Designing an antibody Fv against a PepSY domain-containing protein

The site on this PepSY domain-containing protein from Algoriphagus posed a problem of mixed chemistry. Its strands and loops placed aromatic and aliphatic side chains among acidic and basic ones, so a binder had to cover greasy surface while accommodating charges and backbone polar groups. All structures and binding effects described here came from computational prediction, not from experiment.

Target sequence: MKTSIKLFTLILFTFLMACSSTDAEDPLDVFREIAYNSLTATEKSSLIGDWKEAEVGSWVDGYYLVSFATKDDSTLGPIRVVVDPVRGVVIEKLPRF

Starting Fv: VH: EVQLVESGGGLVQPGGSLRLSCAASGFTDDYIWTHWVRQAPGKGLEWVARIRPDLDIINYADSVKGRFTISADTSKNTAYLQMNSLRAEDTAVYYCARPKGGYSSYLLDYWGQGTLVTVSS VL: DIQMTQSPSSLSASVGDRVTITCRASQDIDYLLAWYQQKPGKAPKLLIYSASSLQSGVPSRFSGSGSGTDFTLTISSLQPEDFATYYCQQLFGTHRTFGQGTKVEIK

Backbone model:
Amino acid sequence: MKTSIKLFTLILFTFLMACSSTDAEDPLDVFREIAYNSLTATEKSSLIGDWKEAEVGSWVDGYYLVSFATKDDSTLGPIRVVVDPVRGVVIEKLPRF
Amino acid sequence: EVQLVESGGGLVQPGGSLRLSCAASGFTDDYIWTHWVRQAPGKGLEWVARIRPDLDIINYADSVKGRFTISADTSKNTAYLQMNSLRAEDTAVYYCARPKGGYSSYLLDYWGQGTLVTVSS
Amino acid sequence: DIQMTQSPSSLSASVGDRVTITCRASQDIDYLLAWYQQKPGKAPKLLIYSASSLQSGVPSRFSGSGSGTDFTLTISSLQPEDFATYYCQQLFGTHRTFGQGTKVEIK
Repeated sequence: MKTSIKLFTLILFTFLMACSSTDAEDPLDVFREIAYNSLTATEKSSLIGDWKEAEVGSWVDGYYLVSFATKDDSTLGPIRVVVDPVRGVVIEKLPRF
Repeated sequence: EVQLVESGGGLVQPGGSLRLSCAASGFTDDYIWTHWVRQAPGKGLEWVARIRPDLDIINYADSVKGRFTISADTSKNTAYLQMNSLRAEDTAVYYCARPKGGYSSYLLDYWGQGTLVTVSS
Repeated sequence: DIQMTQSPSSLSASVGDRVTITCRASQDIDYLLAWYQQKPGKAPKLLIYSASSLQSGVPSRFSGSGSGTDFTLTISSLQPEDFATYYCQQLFGTHRTFGQGTKVEIK
């Protein structure tokens, strides 16, 4: 079976995260911060780890998908935020499970 | 408590224009997508357009692009659909719909009762 | 645009029957699919989101499955209030296209 586009995107995202595991000089941190700042206080309190640990991957229409691990991932999945890198804004959040 | 009310439907001739309104009440979030979805008599649902007014982000279905214009007046909590160059195939009940907000900004949780547009000579 | 094809277009069933409706996307849409129920003269009602997650207040006899291109809505034991038209909607692209609908009628 062919691997879905989403699976390839996730694999590439994981690889990019591994390559950019350094501090505030990671070029993807701007998108992590944009997504993080869109979260509610409740959402922020549910995160596991620092916002700089969020995974960043490609999305449709040239957007990026920023994924935050949470305490509730086993039931609700991660918080996933769609960012427009050209405008520098959050477009929408994906539904959780 | 949460309501969406469409208005502005009616009878119009082909090539004519009509403006629909979607008045929202009871919503607490400032940046909520508003969608238009239509349903021709006896037919299925067809997504038409969406707007997020705080970011001025707009998307249209190919079937209406260039003829319809979605807009919003956030001070009135109202979205609009300006329909120009109307055709018989635009005859439908037009619904507006909105997500609940929060994590699920993708979903169409709330719907109005619809307004009928009839395009006929 | 992503095309959504539902089948069957209509079916007849009796109360208590297990009903299965399918929806096929023209491309991989991951899990980003919703199911709606619509009764005559009424606005649609959201039943299932994220392919398999039940909306609050929806009876547990409704379930959804699938990912990628092939999705299924199942009603495990049809009730009188379930006679309606069901629509899938893809949520992957910005053009949030619907399937053509499946009408569930009483036999």

The prefixes H: and L: mark the binder's heavy and light chains, each numbered sequentially, and unprefixed residues belong to the target. In the starting model, H:Arg52 hydrogen-bonded to the backbone of Val90 and Ile91, while H:Arg50 and L:Arg96 formed salt bridges with Glu92. H:Tyr106 lay along the stretch from Glu92 to Pro95, and the light chain covered Trp59, Arg80 and Phe97.

The first round, H:Ser104→Arg + L:Ser52→Lys, ranked higher than the start and became the running best. Neither serine had touched the target consistently. The lysine in CDR-L2 now rested against Phe97, while the arginine in CDR-H3 found no steady partner. Elsewhere, H:Trp33 gained contact with Glu92. This round alone could not separate the two replacements.

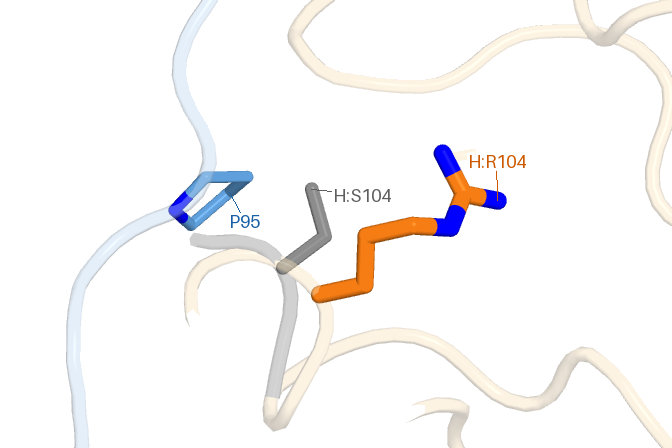
H:Ser104→Arg is shown with Pro95, with the old side chain in gray, the new one in orange and the target in blue. Here and below, any dashes link polar atoms that lie close in one sampled model; a bond that most other predictions lack is treated as absent in the text.

In round 2, H:Arg52→Pro + H:Gly102→Phe was predicted to impair binding severely and was discarded. The arginine had bonded to the Ile91 backbone, and the glycine had only grazed Lys93. The variant could not be placed reliably, so its contacts were unknown. Proline cannot donate such a hydrogen bond, although the added phenylalanine may also have been responsible.

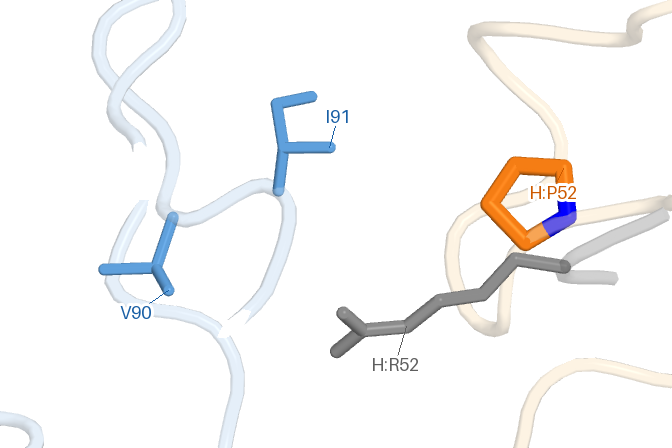
H:Arg52→Pro is shown with Val90 and Ile91.

With H:Tyr103→Glu in round 3, computed binding went up, and the replacement was kept. The tyrosine had leaned on the target's Arg96, whereas the glutamate sat near Glu43. Neighbouring negative charges normally repel, so the contacts did not explain the gain.

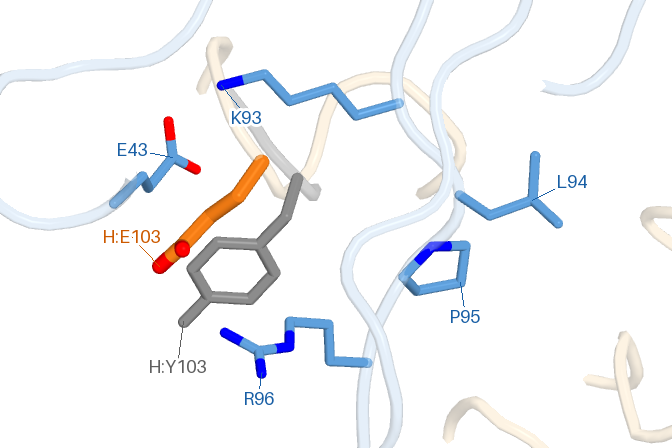
H:Tyr103→Glu is shown with Glu43, Lys93, Leu94, Pro95 and Arg96.

Round 4 tried L:Ser50→Thr + L:Phe92→Asn, which was far inferior by the score and was dropped. The threonine touched Pro95 and Phe97 but lacked the serine's hydrogen bond to the backbone of the target's Arg96. In CDR-L3, the small, polar asparagine only skimmed Trp59 and Val60, which the phenylalanine had covered. Either loss could have mattered, and new backbone hydrogen bonds from CDR-H2 to Arg87 evidently did not compensate.

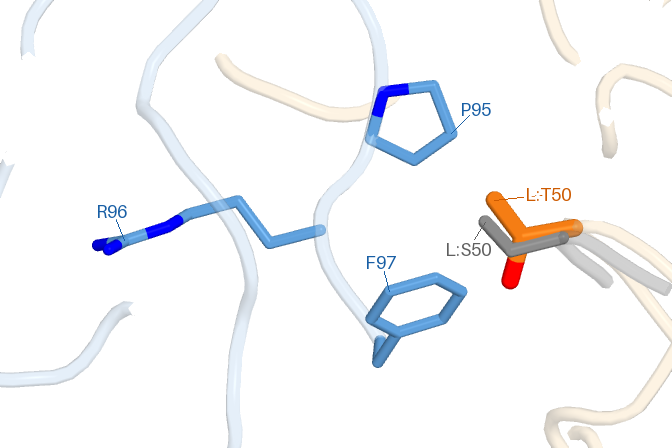
L:Ser50→Thr is shown with Pro95, Arg96 and Phe97.

Round 5, H:Ile58→Thr + H:Tyr106→Val, was predicted to stabilize the complex and became the running best. H:58 had no lasting target contact in either form. The tyrosine had hydrogen-bonded to Trp59 and spanned Glu92 to Pro95, while valine touched only Glu92 and Pro95. A compact side chain may have fitted more easily here, but the threonine's share remained unknown.

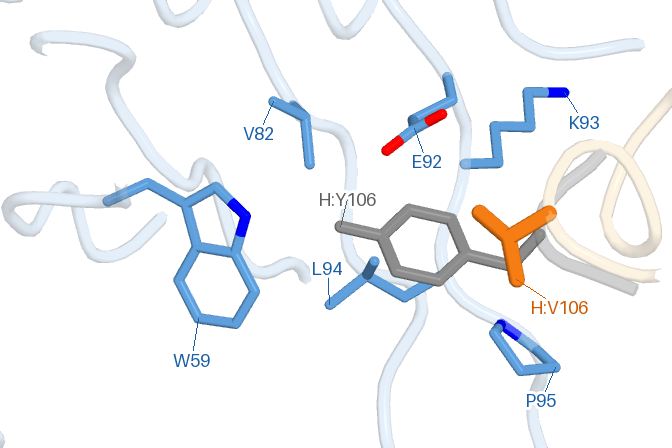
H:Tyr106→Val is shown with Trp59, Val82, Glu92, Lys93, Leu94 and Pro95.

Computed binding went down sharply with H:Val106→Leu + L:Tyr31→Asn in round 6, and neither was kept. Leucine extended the valine's reach to Leu94. Asparagine still touched Phe97 but gave up the tyrosine's hydrogen bond and packing with Arg80, and other light-chain contacts with Pro95 and Phe97 disappeared. The shorter side chain probably could not span Arg80 and Phe97, though the leucine may have added to the cost.

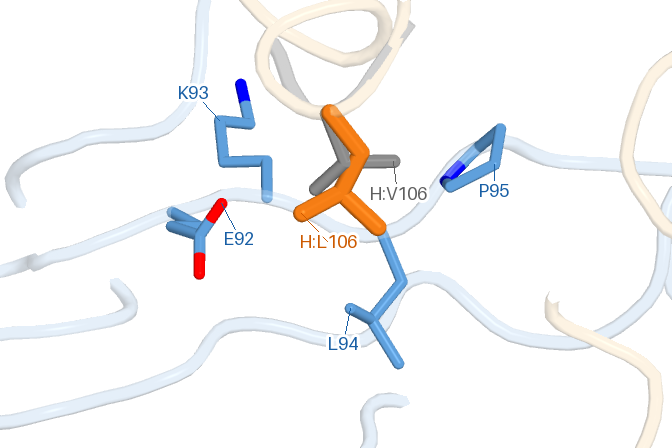
H:Val106→Leu is shown with Glu92, Lys93, Leu94 and Pro95.

In round 7, L:Tyr31→Trp + L:Phe92→Leu ranked lower and was set aside. Both new side chains packed against the same partners as the old ones, but tryptophan did not reproduce the hydrogen bond to Arg80. L:Asp30 also lost its salt bridge to that arginine. This suggested that nonpolar contact alone was not enough around Arg80, although the leucine was not tested separately.

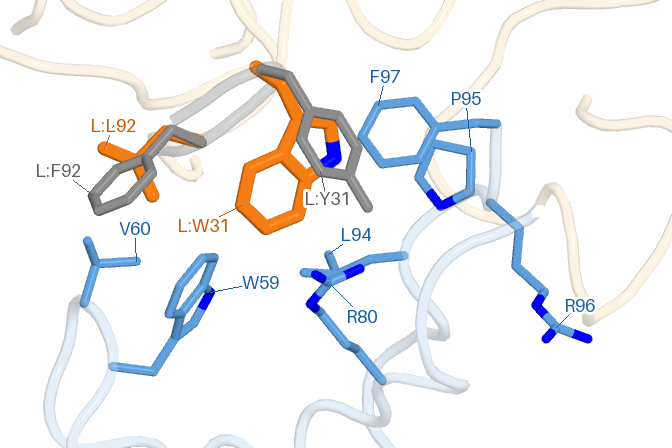
L:Tyr31→Trp + L:Phe92→Leu is shown with Trp59, Val60, Arg80, Pro95 and Phe97.

H:Val106→Arg, alone in round 8, was predicted to destabilize the complex, so valine stayed. Arginine retained contact with Glu92 and Pro95, reached Leu94 and added a salt bridge to Glu92, while L:Ser53 lost touch with Phe97. Since Glu92 already had arginine partners, another may have offered too little to pay for its bulk.

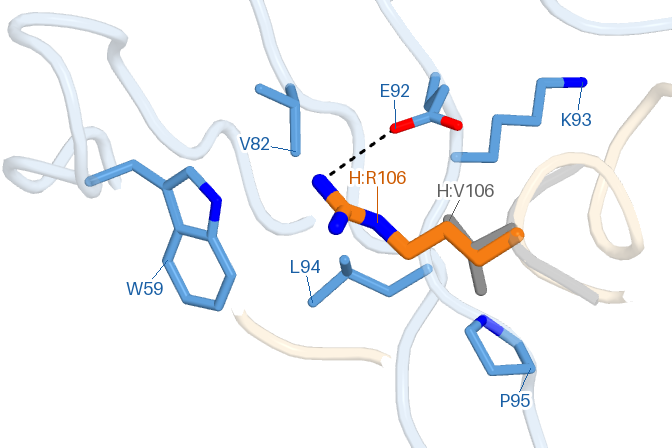
H:Val106→Arg is shown with Trp59, Val82, Glu92, Lys93, Leu94 and Pro95.

Round 9, H:Val106→Tyr + L:Leu32→Phe, ranked much lower and was rejected. The restored tyrosine added contact with Leu94, and the phenylalanine met Trp59, Leu94 and Pro95 just as leucine had. Meanwhile, packing of L:Tyr31 on Arg80 and of L:Ser53 on Phe97 was lost. Two larger rings on the same patch may have displaced their neighbours.

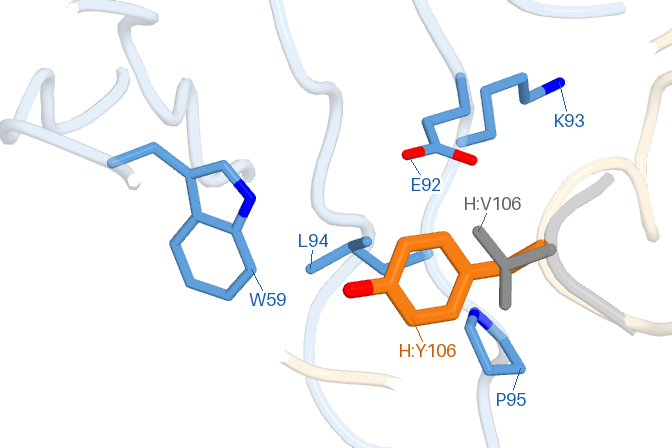
H:Val106→Tyr is shown with Trp59, Glu92, Lys93, Leu94 and Pro95.

Round 10 brought H:Leu107→Ile + L:Tyr49→Asn, which was inferior by the score and went no further. Isoleucine kept the leucine's contact with Pro95. The framework tyrosine had lightly brushed Pro95 through Phe97, and asparagine brushed only Pro95. L:Ser50 lost its backbone hydrogen bond, and both it and L:Lys52 left Phe97, so the tyrosine may have helped position CDR-L2.

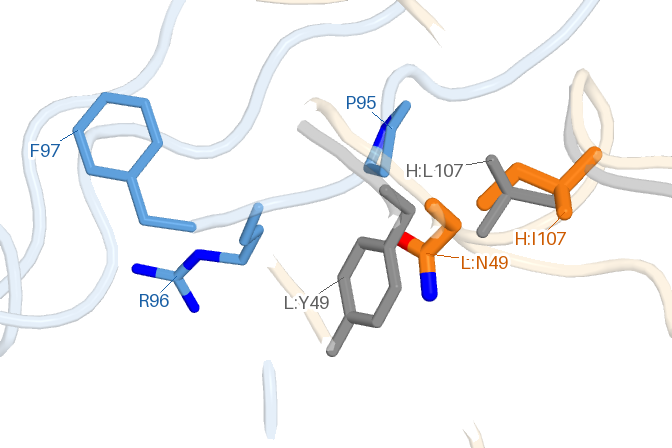
H:Leu107→Ile + L:Tyr49→Asn is shown with Pro95, Arg96 and Phe97.

For H:Arg52→Ser + L:Leu32→Trp in round 11, computed binding went down steeply, and the running best stood. Serine made no stable contact where arginine had bonded to the Val90 and Ile91 backbone. Tryptophan added Arg80 to the leucine's partners, but the L:Ser50 hydrogen bond vanished. Both a lost anchor and crowding were plausible, echoing rounds 2 and 9.

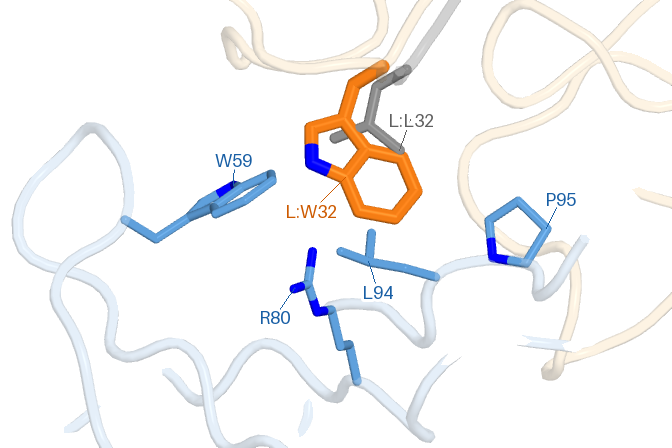
L:Leu32→Trp is shown with Trp59, Arg80, Leu94 and Pro95.

In round 12, L:Lys52→Arg + L:Ser53→Lys was predicted to impair binding and was not adopted. Both positions stayed against Phe97, and the new lysine hydrogen-bonded to the backbone of the target's Arg96 and Phe97. However, H:Leu107 came away from Pro95 and L:Ser50 from Phe97, which may have outweighed the new bonds.

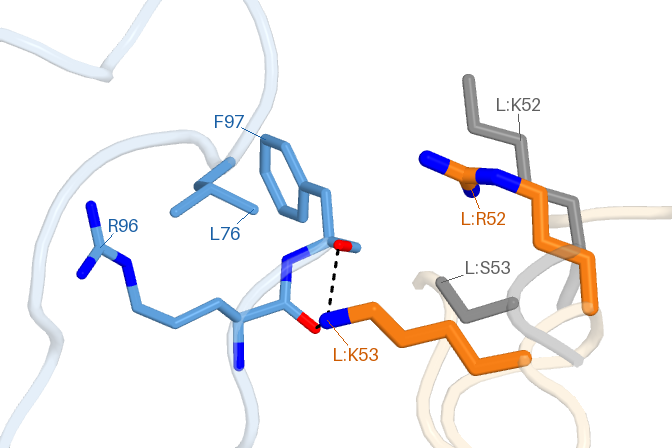
L:Lys52→Arg + L:Ser53→Lys is shown with Leu76, Arg96 and Phe97.

The reversion L:Lys52→Ser in round 13 ranked about level with the running best, which kept its lysine. Serine hardly reached Phe97, so the lysine's packing there seemed to matter little. This pointed to H:Arg104 as the likelier source of the first round's gain, though contacts offered no mechanism and the background had since changed.

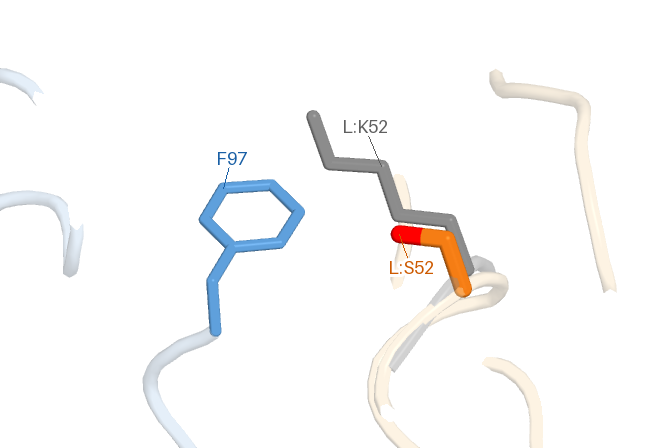
L:Lys52→Ser is shown with Phe97.

Round 14, H:Leu55→Phe + L:Ser50→Thr, was predicted to destabilize the complex greatly and was discarded. Phenylalanine sat on Val89 as leucine had. Threonine again lacked the serine's backbone hydrogen bond and this time lost Phe97 too, while H:Leu107 slipped off Pro95. The parallel with round 4 suggested that the extra methyl group fitted poorly, though it was never tested alone.

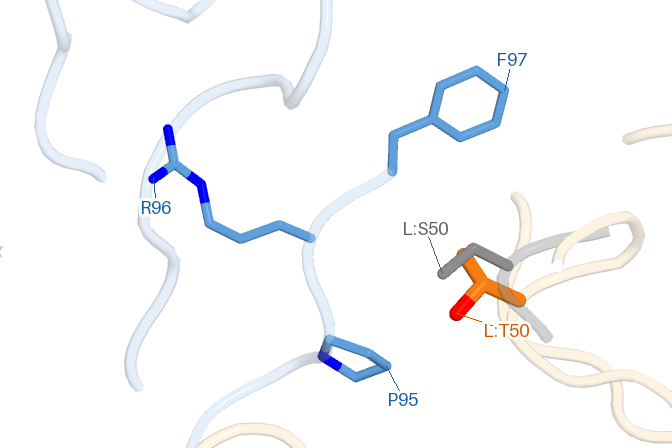
L:Ser50→Thr is shown with Pro95, Arg96 and Phe97.

In round 15, H:Ile57→Ser + H:Val106→Phe ranked far lower and was dropped. Serine made only glancing contact with Arg87, where isoleucine had packed, and with Ile91. Phenylalanine spread beyond the valine's footprint onto Lys93 and Leu94. Lost packing in CDR-H2, excess bulk in CDR-H3, or both could have been the cause.

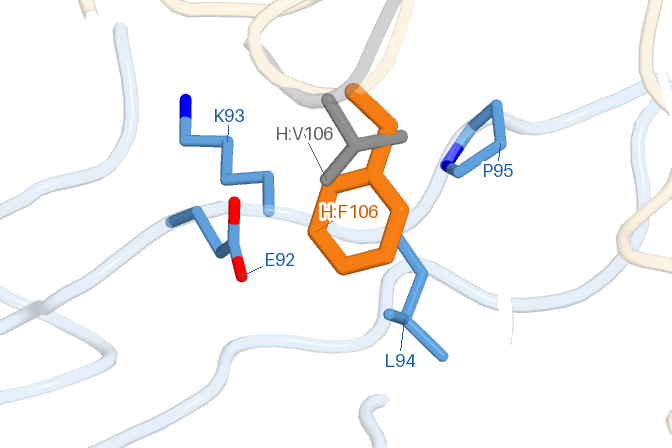
H:Val106→Phe is shown with Glu92, Lys93, Leu94 and Pro95.

The best design overall came from round 5 and carried H:Ile58→Thr + H:Tyr103→Glu + H:Ser104→Arg + H:Tyr106→Val + L:Ser52→Lys. It ranked far higher than the start, and its interface was predicted with confidence.

Final Fv: VH: EVQLVESGGGLVQPGGSLRLSCAASGFTDDYIWTHWVRQAPGKGLEWVARIRPDLDITNYADSVKGRFTISADTSKNTAYLQMNSLRAEDTAVYYCARPKGGERSVLLDYWGQGTLVTVSS VL: DIQMTQSPSSLSASVGDRVTITCRASQDIDYLLAWYQQKPGKAPKLLIYSAKSLQSGVPSRFSGSGSGTDFTLTISSLQPEDFATYYCQQLFGTHRTFGQGTKVEIK

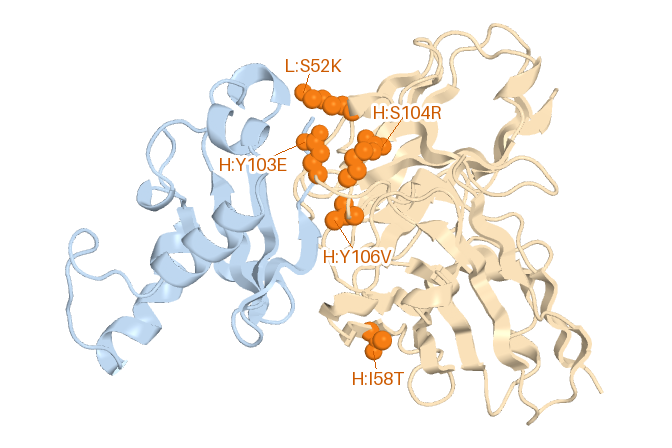
The final complex is shown with the target in pale blue, the binder in pale orange and the side chains that differ from the start as orange spheres.

The predictions favored a binder that satisfied the target's exposed backbone, with arginine at H:52 for Val90 and Ile91 and serine at L:50 for the target's Arg96. The modelled interface also paired Glu92 with H:Arg50 and L:Arg96, and Arg80 with L:Asp30 and the hydrogen-bonding L:Tyr31. Nonpolar cover came from L:Phe92 on Trp59 and Val60, L:Leu32 on Trp59, Leu94 and Pro95, H:Leu107 on Pro95, H:Leu55 on Val89 and H:Ile57 on Arg87. Most of these preferences rested on paired replacements or on contacts alone. Glutamate at H:103, and probably arginine at H:104, helped for reasons the contacts left open.

Around Leu94 and Pro95, the predictions favored modest side chains, notably valine at H:106. They argued against enlarging H:106 or L:32, shrinking L:Tyr31 or L:Tyr49, and giving up the established hydrogen bonds at H:52 and L:50. Extra contacts, even a new salt bridge, did not by themselves improve computed binding.